The target is a YgiT-type zinc finger domain protein from Paenibacillus: MSSQCDRCKKEIIHMTTTSERPFNGGTLIVTDVPVTKCDCEEDVPLADSALMAGYARMLTTHNIVGNVTVSLKDIAKNFSLQDFLPRNAAL

The starting binder is a nanobody of 117 residues: QWQLVESGGGLVQAGGSLRLSCTASGFTDSIFFMGWYRQTAGNEREWVAFILGDGITNYADSVKGRFTISRDNAKNTVYLQMNSLKPEDTAVYYCAASLADEPELSWGQGTPVTVSS

This is the structural model for those sequences.
């Protein structure tokens, strides 16, 4: 059963998108990012946002320059769930 | 403590090729990032290429199409094949790596590459 957005009353759709975010040396382009979407909102799970932010921080600290493209799946392979868990457990 | 050892640098004519190697030893966790950096006189160290543990690669724009990074997991070795070398590629080349969950890079000693016209 699908839920509806309280604001726009449209069905909430689960899809993937390409996310772009800056880092000090350029742009991180993350493919296959799961999102939930309606006409008024697009939402990325907090855990996935944290992985992308951590990857962008790694690119900055490693002095990477330019546009870097990577899938979210590949980011998750290179960061352990332990990095993810301390953030979720951080109260 | 673990270490990185580079080899393969030298003097080469423009248009020529060199293959750099970097072997990692003494590590106790999986290496998630390996990369090559270079430094020329009067400039900051610049990133050249990286490879992740699953084989995903990225290259600086200045070397795309000419350089290839590759990895031999059995030997814990990363390679940089440098083709169509230009005088602008003259630099000291450094291998760098980090372990999973470690933001800090470990560095090799550097291997000089000189490309003469």
């Amino acid at each position: 059963m699908s839920s509806q957005c309280d604001r726009c009353k449209k069905e909430i759709i689960h899809m993937t998108t390409t996310s772009e975010r800056p880092f000090n040396g350029g742009t991180l382009i993350v493919t296959d990012v799961p999102v939930t979407k309606c006409d008024c909102e697009e939402d990325v799970p907090l855990a996935d946002s944290a992985l992308m932010a951590g990857y962008a921080r790694m690119l900055t600290t490693h002095n990477i320059v330019g546009n870097v493209t990577v899938s979210l799946k590949d980011i998750a392979k290179n960061f352990s769930l332990q990095d993810f868990l301390p953030r979720n457990a951080a109260l | 403590q673990w270490q990185l050892v580079e080899s393969g640098g030298g003097l080469v004519q423009a248009g020529g090729s060199l293959r750099l190697s970097c072997t990692a030893s003494g590590f106790t966790d999986s290496i998630f990032f390996m990369g090559w950096y270079r430094q020329t006189a009067g400039n900051e160290r610049e990133w050249v290429a990286f490879i992740l543990g699953d084989g995903i690669t990225n290259y600086a724009d200045s070397v795309k199409g000419r350089f290839t990074i590759s990895r031999d997991n059995a030997k814990n070795t990363v390679y940089l094949q440098m083709n169509s070398l230009k005088p602008e590629d003259t630099a000291v080349y450094y291998c760098a790596a980090s372990l999973a969950d470690e933001p800090e890079l470990s560095w090799g000693q550097g291997t000089p590459v000189t490309v003469s016209s």

Residues are numbered sequentially along each chain, not by an antibody scheme. All structures and outcomes here are computed, and none rests on a measured affinity.

The site is built from target helices and neighboring loop and strand residues. The binder's F33 (CDR1), W47 (framework) and F50 (CDR2) cover a hydrophobic patch formed by target M58, L59, I64 and V65. Target H62 meets the binder's F33, Y37 and L105. Along CDR2, L52 lies against target Y55, I56 against target D74, and N58 against target V68. Each mutant is compared with the parent sequence, meaning the best design so far.

The first mutant carries S98K in CDR3, where the serine only grazes target H62. Should this edit be made, recognition of the target is predicted to deteriorate. The mutant cannot be placed reliably on the target, so its contacts are unknown. A long side chain may be hard to accommodate here, and the parent keeps S98.

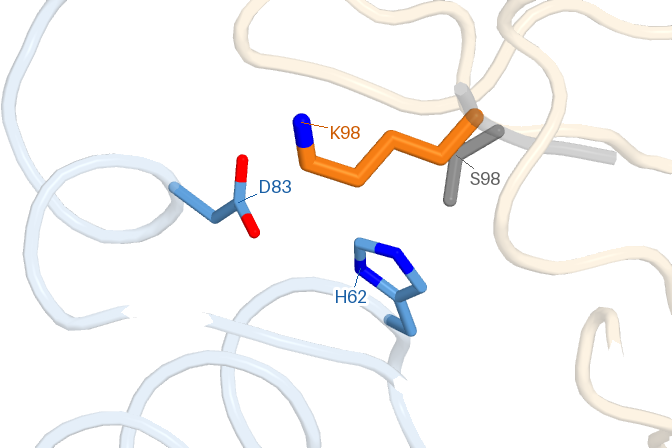
S98K is shown near target H62 and D83, with the old side chain in gray, the new one in orange and target residues in blue. Each close-up shows one of several predicted models, with close polar atoms joined by dashes; some don't hold up in repeat predictions, and the text doesn't count them.

D101G removes a CDR3 aspartate that makes marginal contact with target D83. The computed binding call is a gain. The glycine itself only brushes target D83 and L85, but contacts change elsewhere. Binder F32 trades target N78 for D83, binder L52 reaches target F79, and binder D54 gains a backbone hydrogen bond with target N78. Removing an acid near another acid may help, as may glycine's small size and flexibility. D101G enters the parent sequence.

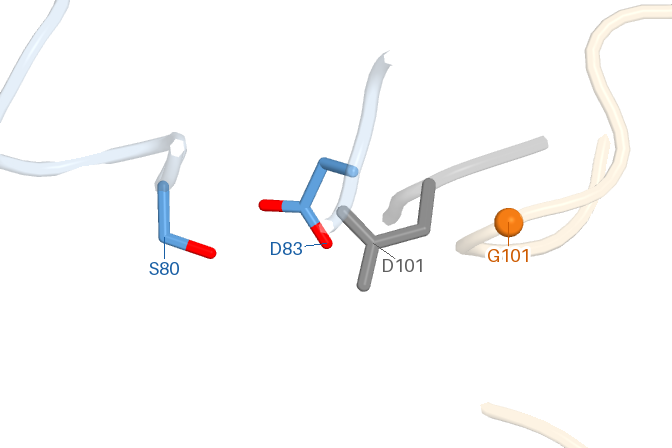
D101G is shown with target S80 and D83.

S98Q replaces the serine at the edge of target H62 with a longer, neutral amide. For binding to the target, the edit is predicted to be harmful. The glutamine hydrogen-bonds to target H62 and rests against F79, but the binder shifts and its F32 loses target M58. Together with the lysine result, this suggests that the position has little room, and that a new hydrogen bond need not repay a disturbed fit. S98 stays.

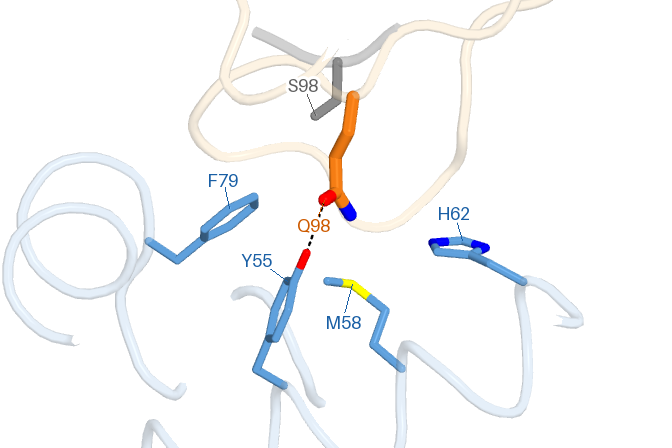
S98Q is shown with target Y55, M58, H62 and F79, with the old binder laid onto the new pose.

P103D changes a CDR3 proline that lightly touches target H62. The modelled interaction between the target and this mutant benefits. The aspartate forms a salt bridge with target R57 and lies against T61. In CDR2, I56 gains target V70 and F79, and N58 gains target V68, while D54 loses its hydrogen bonding to target N78. The cause could be the charge, the new packing or release of proline's backbone constraint, which this mutant alone cannot separate. The parent sequence becomes D101G/P103D.

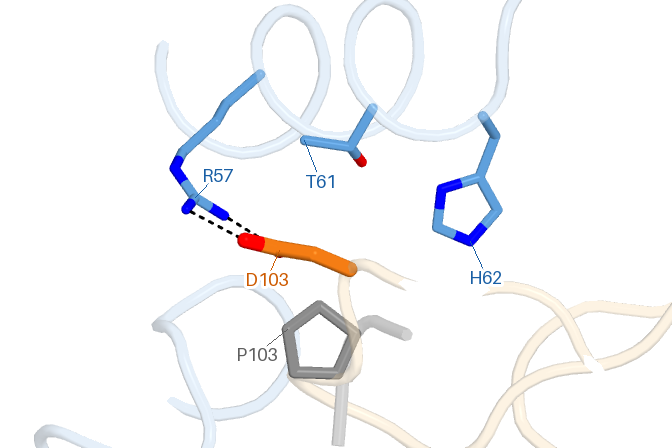
P103D is shown with target R57, T61 and H62.

A100S adds a hydroxyl to a CDR3 alanine that sits against target D83. This edit has a roughly neutral influence on predicted binding. The serine keeps the contact and adds a hydrogen bond to the same aspartate, which perhaps only replaces bonds that both groups would make with water. The edit is not carried forward.

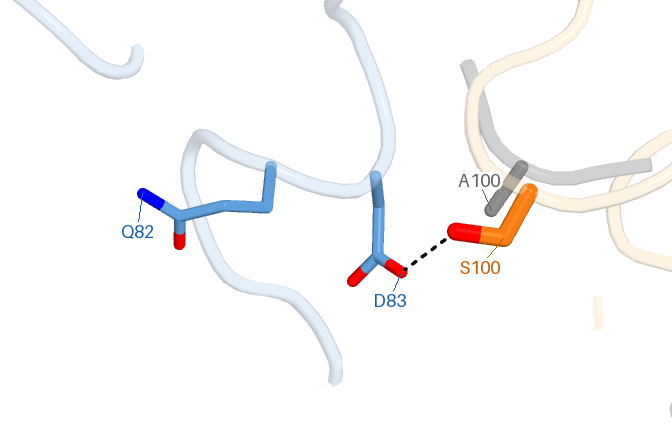
A100S is shown with target Q82 and D83.

G101F puts an aromatic ring on the CDR3 glycine, whose backbone in the current parent hydrogen-bonds to the backbones of target D83 and R87. Should this edit be made, recognition is expected to deteriorate sharply. The ring contacts target Y55, M58, F79, D83 and F84, binder E102 forms a salt bridge with target R57, and binder D54 bonds to target N78. However, the glycine's backbone bonds disappear, binder F32 loses target D83 and F84, and binder I56 loses target F79. The added contacts apparently displace a better arrangement, and G101 remains.

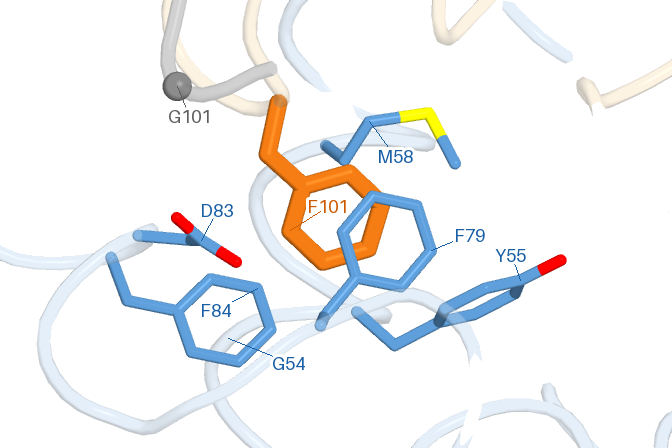
G101F is shown with target Y55, M58, F79, D83 and F84, with the old binder laid onto the new pose.

D103S removes the CDR3 carboxylate that pairs with target R57, on a residue that also touches target T61. The computed binding call is essentially no change. Serine keeps the contact with T61 and gives up the salt bridge. The benefit of P103D therefore probably owes more to that contact, or to losing proline, than to charge. The parent retains D103.

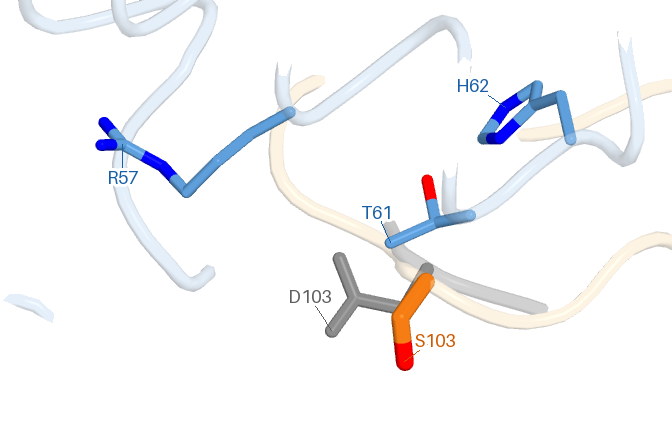
D103S is shown with target R57, T61 and H62.

F33L exchanges the CDR1 ring lying against target H62 and I64 for a branched aliphatic group. For binding, the edit is predicted to be very harmful. No dependable model of the complex emerges. Leucine is still nonpolar, so the size or flat face of phenylalanine may be what matters. F33 is kept.

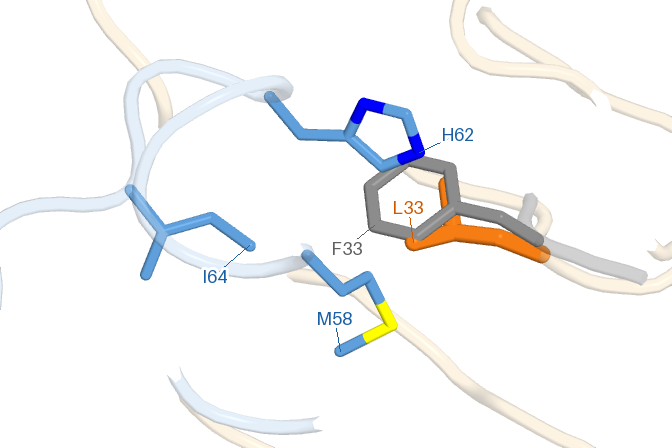
F33L is shown with target M58, H62 and I64.

F50W enlarges the CDR2 ring that contacts target L59 and I64. The predicted interaction suffers greatly. The mutant's position on the target is uncertain, leaving no contacts to interpret, but the indole plausibly exceeds the space that a phenyl ring fills. The parent is unchanged.

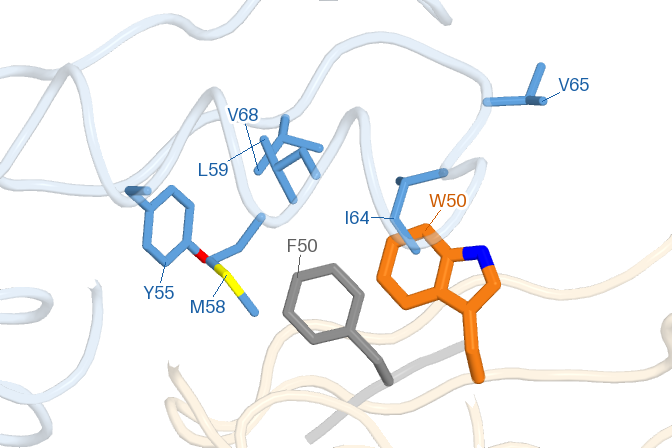
F50W is shown with target Y55, M58, L59, I64, V65 and V68.

G101D restores the starting aspartate in place of the glycine bonded to the backbones of target D83 and R87. This edit within CDR3 disfavors predicted binding. The aspartate leans on target R87 without those bonds. The binder's F32, L52 and D54 gain contacts with target N78, but F32 leaves target D83 and F84, and binder I56 leaves target F79. The same losses occur with uncharged phenylalanine, so repulsion is unlikely to be the whole explanation. Glycine stays.

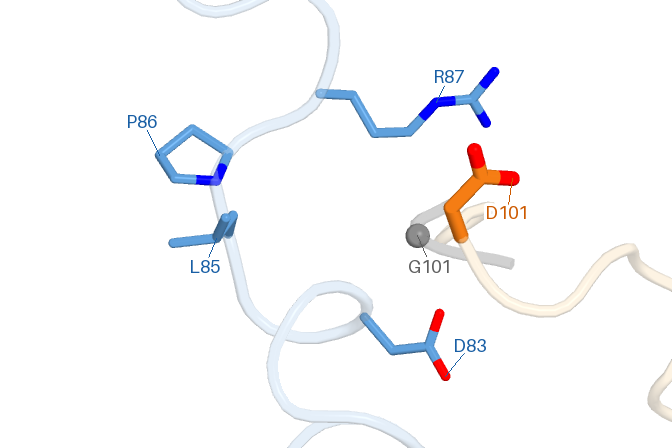
G101D is shown with target D83, L85, P86 and R87.

F33K introduces a flexible, positive side chain where the CDR1 ring meets target H62 and I64. Should it be made, modelled recognition will deteriorate severely. No trustworthy placement is found. Losing the ring probably hurts, and burying a charge beside target I64 could add to the cost. The edit is set aside.

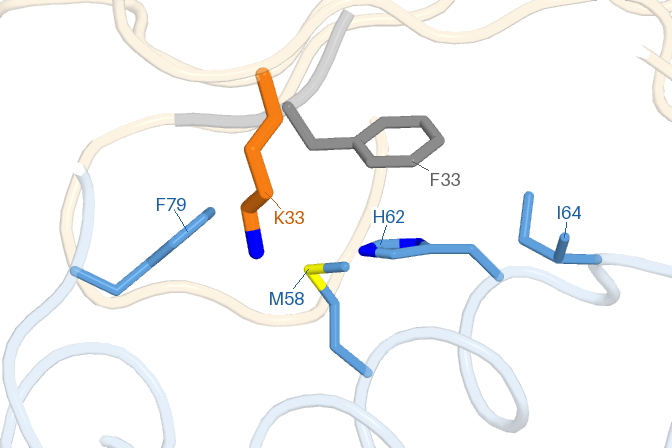
F33K is shown with target M58, H62, I64 and F79.

F33T replaces that same ring beside target H62 and I64 with a short, polar, branched residue. The computed binding call is a large loss. Again the complex cannot be modelled with confidence. Nonpolar, charged and polar replacements all fare badly, which points to the missing ring as the common cause. F33 remains.

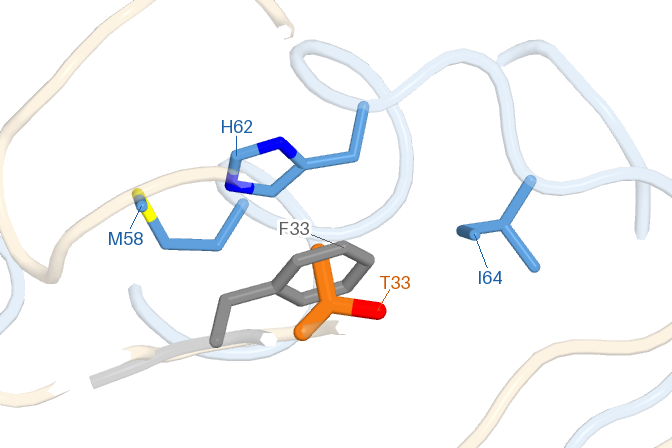
F33T is shown with target M58, H62 and I64.

G101Y places a phenol on the CDR3 glycine that pairs with the backbones of target D83 and R87. For binding, the edit is expected to be harmful. Tyrosine contacts target M58, D83 and F84, and binder L52 gains target N78. The backbone bonds vanish, along with the same binder F32 and I56 contacts as before. Every side chain tried here seems to obstruct the close approach that glycine allows, although the contacts do not explain why tyrosine costs less than phenylalanine. The parent keeps G101.

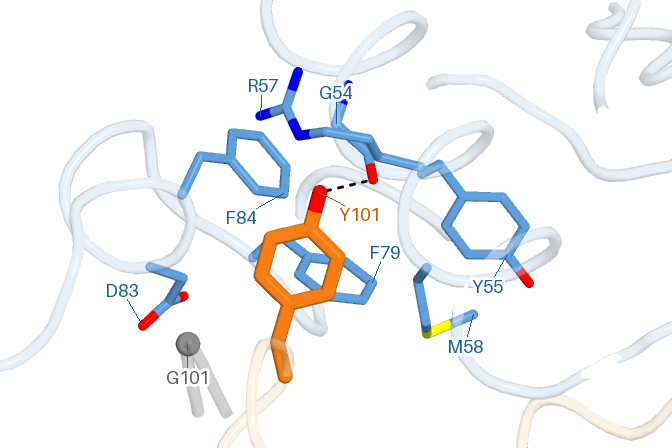
G101Y is shown with target Y55, R57, M58, F79, D83 and F84.

N58H alters a CDR2 asparagine that rests on target V68. The modelled interaction with the target benefits. Histidine keeps that contact, extends along the target strand to V70 and hydrogen-bonds to target Y55. Its ring probably suits this spot by offering both a flat surface for the valines and a nitrogen for the tyrosine hydroxyl. The parent sequence becomes N58H/D101G/P103D.

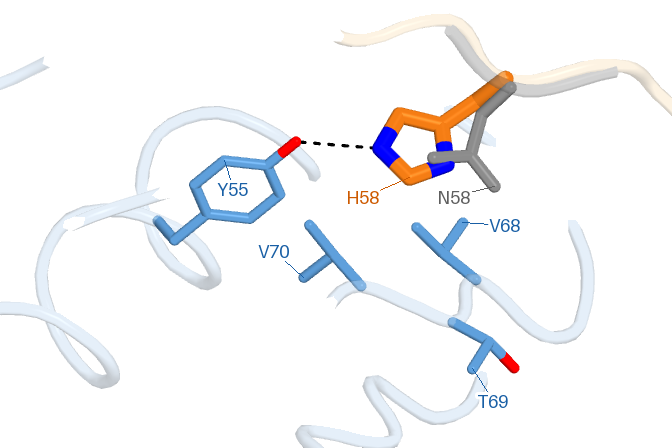
N58H is shown with target Y55, V68, T69 and V70.

L52D substitutes an acid for the CDR2 leucine nestled among target Y55, M58 and F79. This edit strongly disfavors predicted binding. The aspartate only skims target Y55 and N78. Binder F32 loses target D83 and F84, and binder I56 loses target V70. Binder D54 gains a backbone hydrogen bond with target N78 but comes close to the like charge of target D74. A carboxylate is costly to strip of water and presumably cannot replace leucine on this nonpolar surface. L52 is retained.

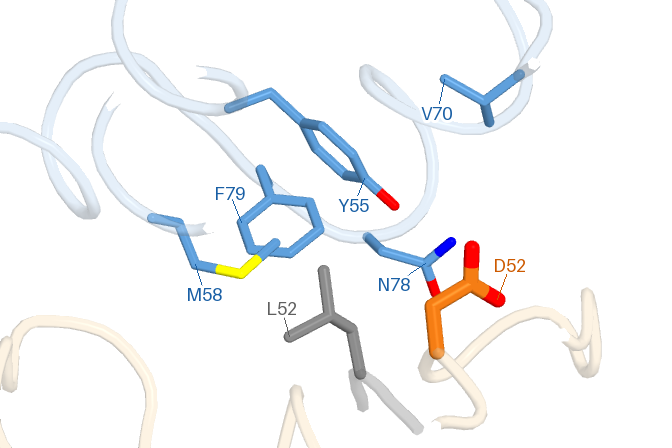
L52D is shown with target Y55, M58, V70, N78 and F79.

G55S adds a small polar side chain to a CDR2 glycine that has no consistent contact with the target. Should this edit be made, recognition is predicted to improve. The serine hydrogen-bonds to target N78. Binder L52 gains target F84, binder I56 gains target I75, and the backbone bond between binder G101 and target R87 is recovered, while binder W47 loses target V65. The serine may steady CDR2 so that its hydrophobic neighbors sit more closely. G55S is carried forward.

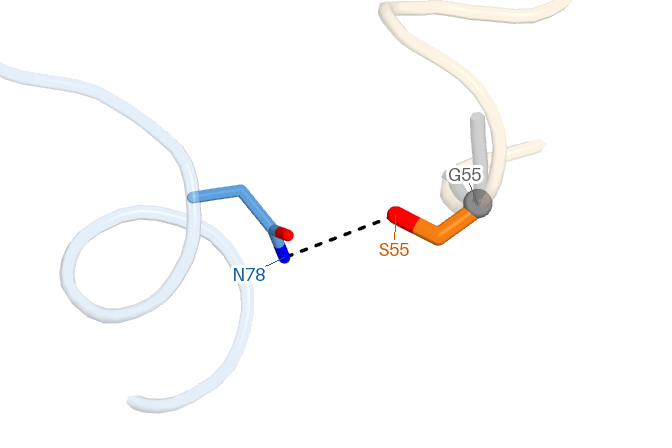
G55S is shown with target N78.

The best design of the series is G55S/N58H/D101G/P103D, which ranks far above the start and has a confidently predicted interface. Its sequence is: QWQLVESGGGLVQAGGSLRLSCTASGFTDSIFFMGWYRQTAGNEREWVAFILGDSITHYADSVKGRFTISRDNAKNTVYLQMNSLKPEDTAVYYCAASLAGEDELSWGQGTPVTVSS

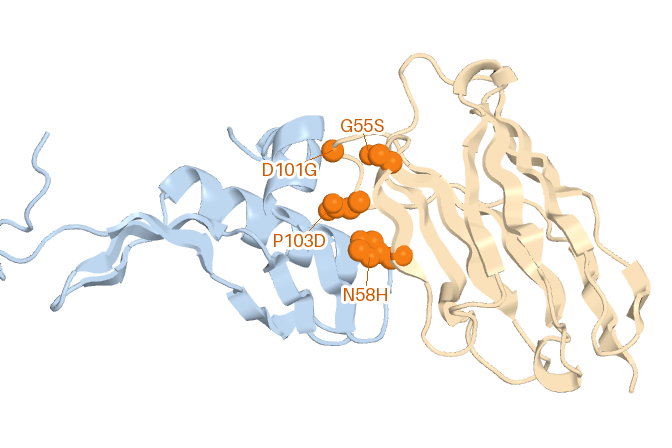
The final complex is shown with the target in pale blue, the binder in pale orange and the side chains that differ from the start as orange spheres.

Against this target, the predictions favor a hydrophobic center in which the binder's F32, F33, F50, L52 and I56 cover target Y55, M58, L59, I64, F79 and F84. Phenylalanine is strongly preferred to the alternatives tried at binder positions 33 and 50, as is leucine at 52. The roles of F32 and I56 are inferred from contacts alone. Around this center, the predictions favor serine at binder position 55 to bond with target N78, and histidine at 58 to span target Y55 and V68.

In CDR3, they favor a small serine at 98 beside target H62, and glycine at 101 for backbone pairing with target D83 and R87. Binder position 103 accepts aspartate or serine in place of proline, and 100 accepts alanine or serine. The changes to avoid are removing the ring at 33, enlarging it at 50, placing an acid at 52, lengthening the side chain at 98, and adding bulk or negative charge at 101.